Researcher: The target is a phage tail assembly chaperone from Marinobacterium.

Target sequence: MADLTRDQVLTADDRKTKTVKVDEWGKGATLTVITWNAKQRDQFDTYVYETKDDDKNLRSLFVAISVIDPETRKQKFTLQDIEALNDKAEAPLTRLWEAAMELNPVLTSQFEEIAKNS

Starting minibinder: MLRELKFKPKNPRQRRIYLLYKLVGMYYASKLRREVAENPGDEEKIAKLYREYNEFMDRLEEALEKEAQ

This is the structural model for those sequences.
Amino acid sequence: MADLTRDQVLTADDRKTKTVKVDEWGKGATLTVITWNAKQRDQFDTYVYETKDDDKNLRSLFVAISVIDPETRKQKFTLQDIEALNDKAEAPLTRLWEAAMELNPVLTSQFEEIAKNS
Amino acid sequence: MLRELKFKPKNPRQRRIYLLYKLVGMYYASKLRREVAENPGDEEKIAKLYREYNEFMDRLEEALEKEAQ
């Protein structure tokens, strides 16, 4: 298979998910993090590029962008939820954030771009 | 365990670099903390993670020094 059709590109399942246990928020509860699509990546890049002094939100930002409804794959949170996420128990928030970081190594690509332009 | 960055960003580009690298530093610190808590006898893995963290921080400091020039 050499050249893909439009429909093959648009329907290909190209994203990975990871299920994270969050028992602190409900017995047996889970949430799902996903590899970002272009829109999610743009949310992250825009936030980081435009935020002047708020490095305290990075973990919750990553969670808000990365957590999705596993059936619809729509984001479960918005960026307006960051402050509320910051008030949640640290352990489950950190597990979600770590899983999202493992699926989405954004710093590597941005580090490569910085090194190229230096 | 966390290595303190001596660099203080003075402009938006330096701040962006600082924020991205702080995020990765937080990630390595979190993994080290979890590994020590869950597998305290796995000294080789803990040492590997610490080494990766230091190598990353060395590259960050070099990039930030270059930008400050």

Modeller: Every structure and outcome here is a computed prediction, not a laboratory measurement.

Researcher: What do p.Leu23Ile, p.Tyr27Ile and p.Arg34Lys do in the binder's first helix?

Modeller: Computed binding goes down. Binder Leu23 sat among target Phe44, Leu58, Phe62, Trp97 and Met101, while Tyr27 hydrogen-bonded to target Glu102 and Arg34 paired with target Glu98. The variant cannot be placed reliably, so the cause is unclear.

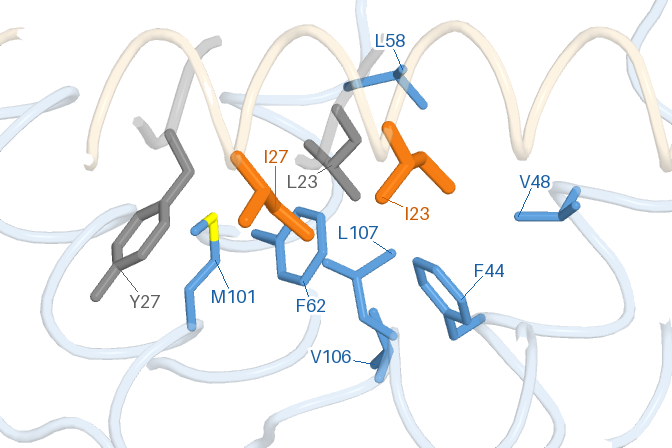
Binder p.Leu23Ile and p.Tyr27Ile near target Phe62 and Met101, with old side chains gray, new ones orange and target residues blue. Throughout, dashed lines are the polar contacts of just the one model drawn; the discussion ignores those that don't recur across predictions.

Researcher: And p.Arg13Phe with p.Val24Ala, in the same helix?

Modeller: This pair is predicted to strengthen binding, giving a new parent sequence. Binder Arg13 only grazed target Asn117, whereas Phe13 rests on target Ile114, a suitably hydrophobic partner. Binder Ala24 keeps valine's contact with target Leu107. Either mutation could be responsible.

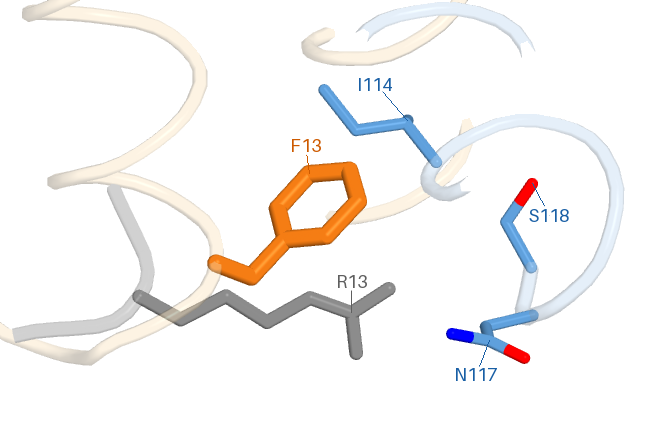
Binder p.Arg13Phe near target Ile114 and Asn117.

Researcher: What about p.Leu19Trp and p.Ser30Arg, also in the first helix?

Modeller: The design underperforms in silico. Binder Trp19 trades target Leu58 for Phe44, and Arg30 replaces a hydrogen bond to target Glu98 with a salt bridge. These plausible contacts don't explain the loss.

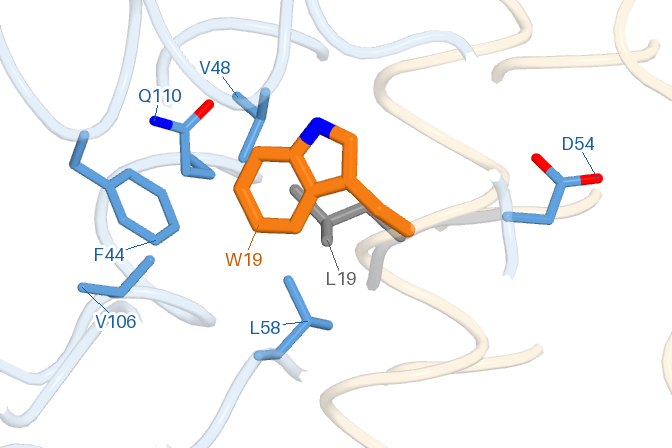
Binder p.Leu19Trp near target Phe44, Val48 and Leu58.

Researcher: How do p.Leu23Phe and p.Tyr27Leu fare with p.Phe56Trp in the second helix?

Modeller: They are predicted to be very harmful. No trustworthy pose emerges. The old side chains all met hydrophobic target residues, including Met101, Leu107 and Phe111. Their replacements are hydrophobic too, so shape probably matters.

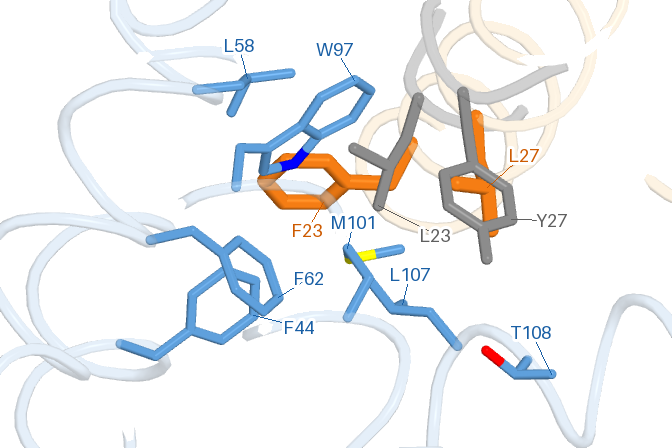
Binder p.Leu23Phe and p.Tyr27Leu near target Phe62, Trp97 and Met101.

Researcher: What follows from p.Leu20Tyr and p.Met26Val in the first helix?

Modeller: Computed binding drops sharply. Binder Leu20 lay against target Leu107 and Gln110, and binder Met26 against target Leu58 and Trp97. Tyrosine may crowd its site, or valine fall short, but the new arrangement is too uncertain to tell.

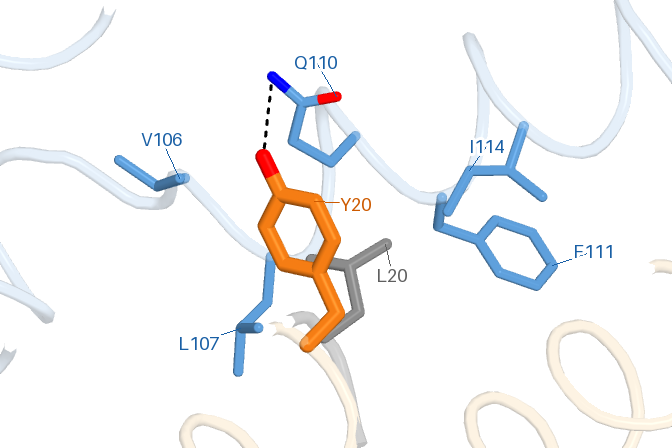
Binder p.Leu20Tyr near target Leu107 and Gln110.

Researcher: And the round with p.Arg15His, p.Ser30His and p.Arg59Leu?

Modeller: That variant is predicted to bind more weakly. Binder Arg15 hydrogen-bonded to the backbone of target Thr51, which the shorter histidine hardly reaches. Binder His30 and Leu59 still meet target Glu98 and Phe111, respectively, making position 15 a plausible cause.

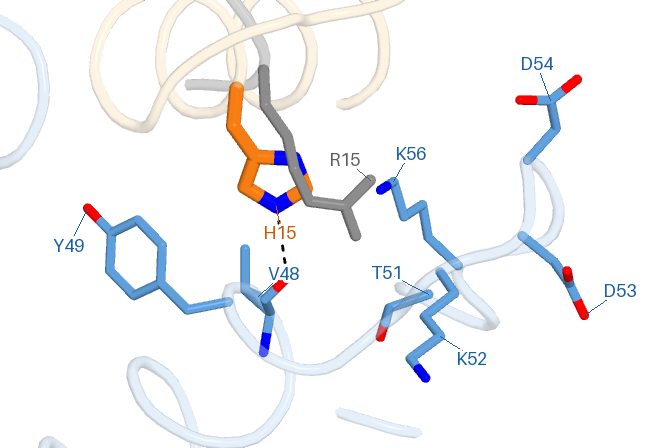
Binder p.Arg15His near target Val48, Tyr49 and Thr51.

Researcher: What happens with p.Tyr27Trp and p.Met57Ile?

Modeller: Computed binding goes up, and both join the parent sequence. Binder Trp27 keeps target Trp97 and Met101 and extends to Glu98, Glu102 and Leu107. Binder position 57 has no lasting target contact before or after, so the broader ring is the likelier contributor, though it isn't tested alone.

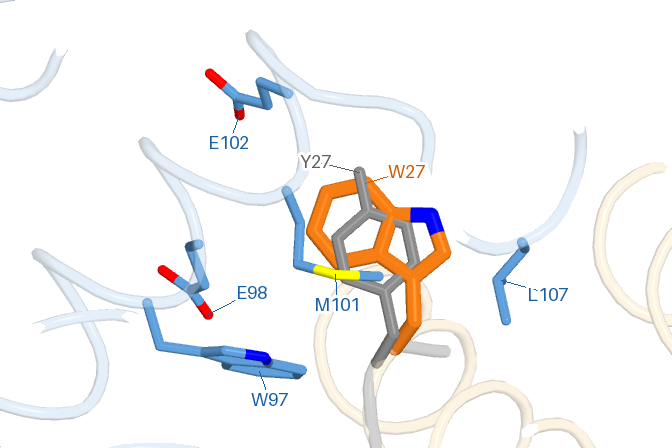
Binder p.Tyr27Trp near target Trp97, Met101 and Glu102.

Researcher: Suppose p.Trp27Tyr comes with p.Arg59Tyr?

Modeller: The pair is predicted to weaken binding greatly. Binder Tyr27 gives up target Glu98 and Glu102. In the second helix, Tyr59 adds contacts with target Ile114 and Ala115, while binder Arg16 loses target Ile114. Both reduced ring coverage and disturbed neighbours may contribute.

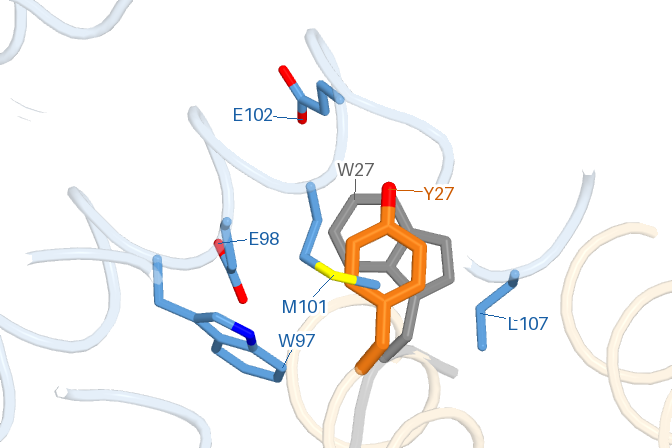
Binder p.Trp27Tyr near target Trp97, Glu98 and Glu102.

Researcher: How about p.Leu20Ser, p.Arg34Tyr and p.Arg59Lys?

Modeller: They underperform in silico. Binder Tyr34 cannot keep arginine's salt bridges to target Glu98 and Glu102, and the small, polar binder Ser20 exchanges target Leu107 and Gln110 for Val106. The binder shifts, and its Phe13, Arg16 and Ile17 leave target Ile114.

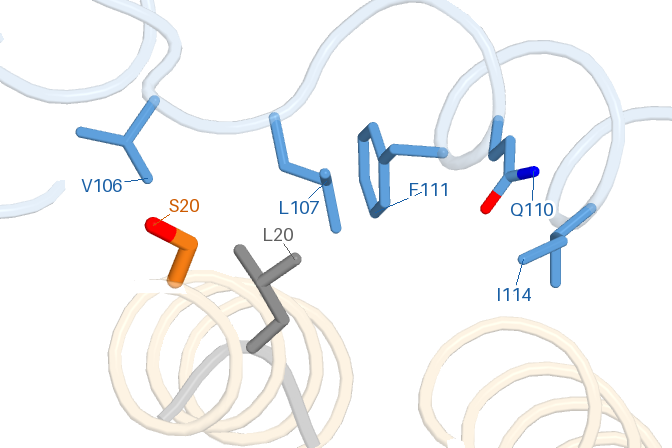
Binder p.Leu20Ser near target Val106, Leu107 and Gln110.

Researcher: And p.Leu20Val, p.Lys31Gln and p.Phe56Ile?

Modeller: This design is predicted to bind more tightly and becomes the parent sequence. Binder Val20 keeps target Gln110 and trades Leu107 for Phe111 and Ile114, a patch that may suit a compact hydrophobic residue. Binder Ile56 retains target Phe111 but loses Leu107, and binder Gln31 merely brushes target Glu98. Their contributions can't be separated.

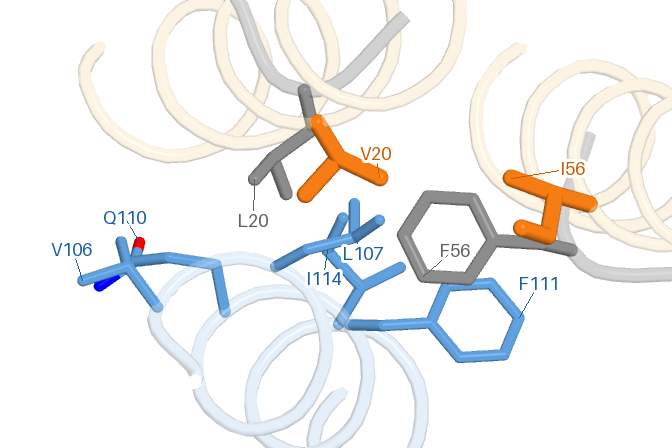
Binder p.Leu20Val and p.Phe56Ile near target Phe111 and Ile114.

Researcher: What do p.Arg16Leu, p.Leu19Phe and p.Ile56Thr do?

Modeller: Together they are predicted to be harmful. Binder Leu16 cannot make arginine's hydrogen bond to target Gln110, and Phe19 swaps that target residue for Leu58. Binder Thr56, smaller and more polar than isoleucine, nearly loses target Phe111.

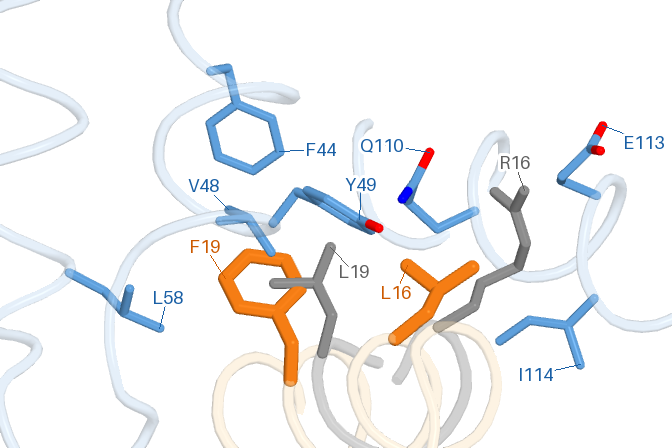
Binder p.Leu19Phe and p.Arg16Leu near target Val48 and Gln110.

Researcher: What if p.Leu19Phe accompanies p.Arg34Met?

Modeller: Computed binding falls steeply. Binder Phe19 gains target Leu58 but loses Phe44 and Gln110, while the binder's neutral Met34 forfeits the salt bridge to target Glu98. Aromatics at position 19 keep appearing in weaker predictions, though always alongside other mutations.

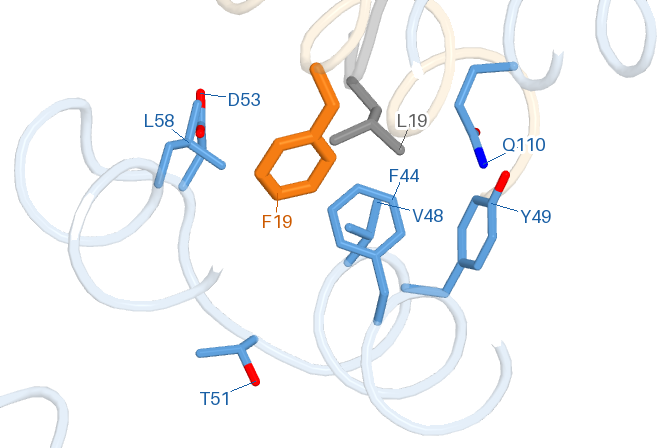
Binder p.Leu19Phe near target Phe44, Val48 and Leu58.

Researcher: And p.Trp27Phe with p.Glu35Lys?

Modeller: They are predicted to be harmless but bring no gain, so the parent sequence stays. Binder Phe27 meets the same target residues as tryptophan despite a shifted pose, suggesting another aromatic can serve. Binder position 35 has no stable partner either way.

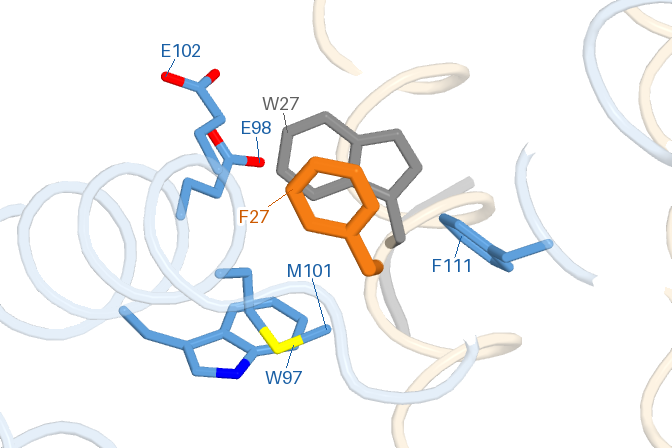
Binder p.Trp27Phe near target Trp97 and Met101.

Researcher: What comes of p.Arg16Lys and p.Arg59Lys?

Modeller: The pair outperforms in silico and enters the parent sequence. Binder Lys16 forms a salt bridge with target Glu113 in place of arginine's hydrogen bond to Gln110, while binder Lys59 stays against target Phe111. The charge pairing may explain the gain, but neither mutation is isolated.

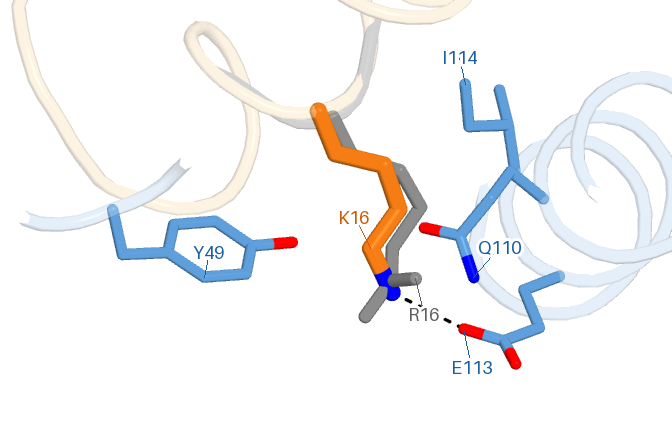
Binder p.Arg16Lys near target Gln110 and Glu113.

Researcher: How do p.Leu60Trp and p.Ala63Tyr fare in the second helix?

Modeller: The variant is predicted to bind far more weakly. Binder Trp60 adds target Gln110, and Tyr63 settles against target Ile114. However, binder Lys16 loses target Ile114 and Leu19 loses target Phe44, so the added bulk may disturb the first helix.

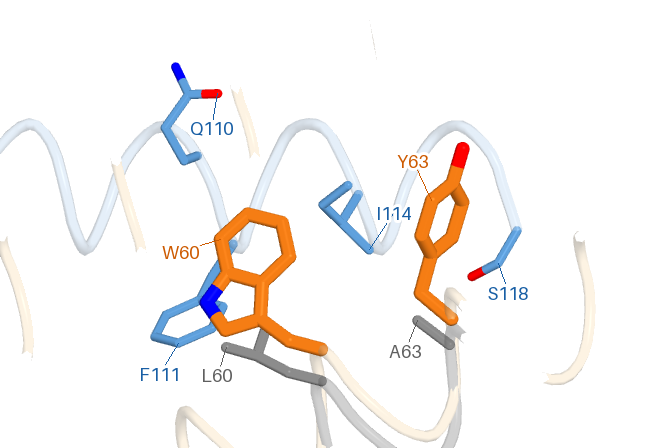
Binder p.Leu60Trp and p.Ala63Tyr near target Phe111 and Ile114.

Researcher: What about p.Phe13Trp and p.Gln31Phe?

Modeller: They underperform badly in silico. Neither new ring holds onto the target, so binder position 13 loses target Ile114. The pose moves, and binder Lys16 parts from target Glu113. Tryptophan may be too large here.

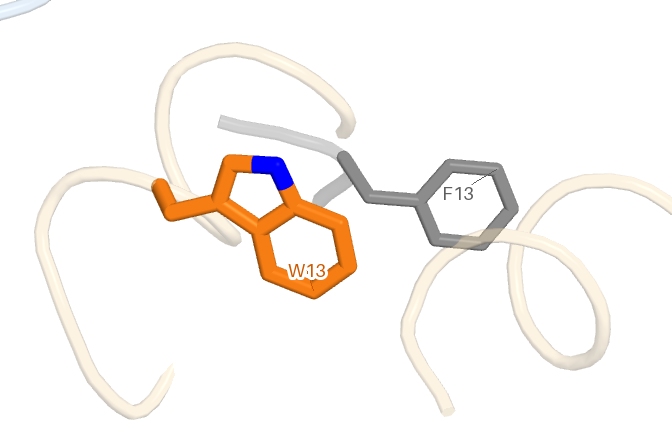
Binder p.Phe13Trp, with the old binder laid onto the new pose.

Researcher: And p.Arg15Ile with p.Leu60Lys?

Modeller: Computed binding goes down markedly. Binder Arg15 bonded to the target backbone at Val48, Tyr49 and Thr51 and paired with Asp53, whereas isoleucine just leans on Thr51. The binder's charged Lys60 abandons leucine's hydrophobic partners, target Phe111 and Ile114, and the pose changes.

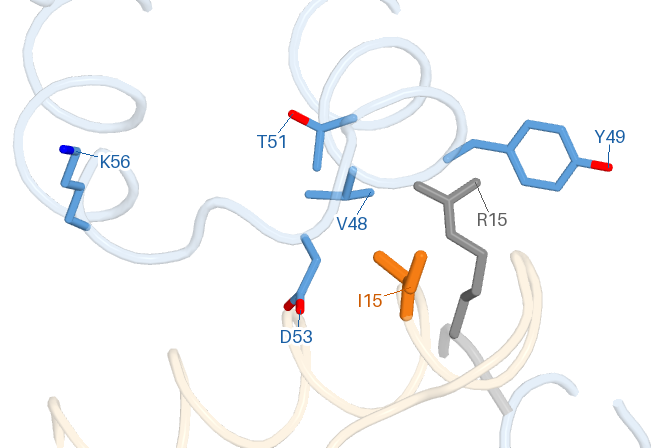
Binder p.Arg15Ile near target Thr51 and Asp53.

Researcher: What is the effect of p.Phe13Arg and p.Val20Thr?

Modeller: They are predicted to weaken binding. Binder Arg13 still reaches target Ile114, even bonding to its backbone, but Thr20 loses target Phe111. Threonine resembles valine in shape, so its hydroxyl may suit this patch poorly, although the reversal at 13 could also matter.

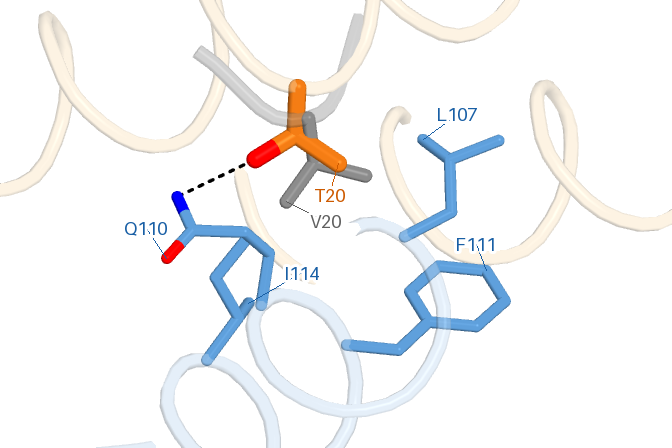
Binder p.Val20Thr near target Phe111 and Ile114.

Researcher: And p.Tyr18Arg, p.Arg34Phe and p.Lys66Asp?

Modeller: These are predicted to be strongly harmful. Binder Arg18 trades tyrosine's contact with target Asp53 for a salt bridge to Asp55. Binder Phe34 loses the bridge to target Glu98, and Asp66 loses a faint contact with target Ser118. Every round replacing Arg34 fares worse, which suggests its bridge matters.

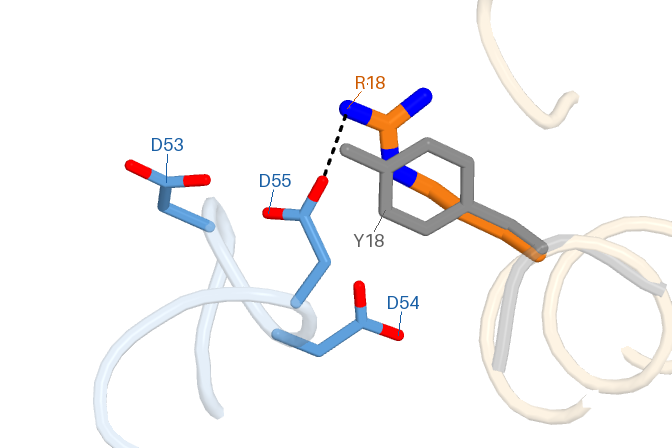
Binder p.Tyr18Arg near target Asp53 and Asp55.

Researcher: Which design is best overall?

Modeller: The one carrying p.Arg13Phe, p.Arg16Lys, p.Leu20Val, p.Val24Ala, p.Tyr27Trp, p.Lys31Gln, p.Phe56Ile, p.Met57Ile and p.Arg59Lys. It is predicted to bind far more tightly than the start, with a confidently modelled interface.

Final sequence: MLRELKFKPKNPFQRKIYLVYKLAGMWYASQLRREVAENPGDEEKIAKLYREYNEIIDKLEEALEKEAQ

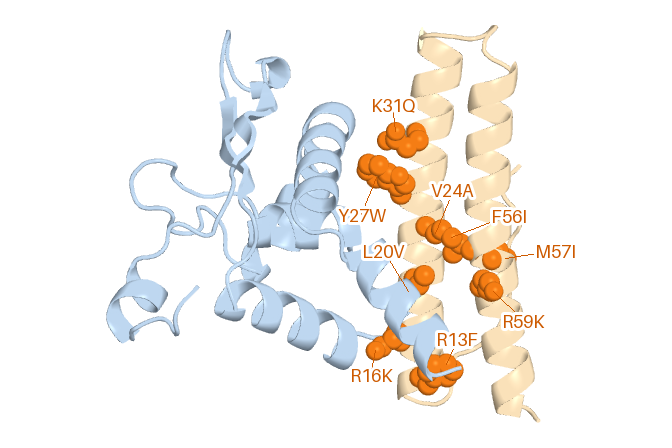
The final complex, with the target pale blue, the binder pale orange and side chains that differ from the start as orange spheres.

Researcher: What does this target want from a binder?

Modeller: The predictions favor a fitted hydrophobic core with charged edges, though grouped mutations make each preference an inference. Binder Phe13, Ile17, Val20, Ile56 and Leu60 cover the target's Phe111 and Ile114 patch. Leucines at binder positions 19 and 23 fit around target Leu58, and an aromatic at 27, tryptophan or perhaps phenylalanine, lies across target Trp97 and Met101.

At the edges, they favor binder Arg15 for the target backbone and Asp53, binder Lys16 for target Glu113, and binder Arg34 for target Glu98. They disfavor replacing those arginines, putting polar side chains at binder positions 20, 56 or 60, and adding larger rings at 13, 19, 20, 23 or 60.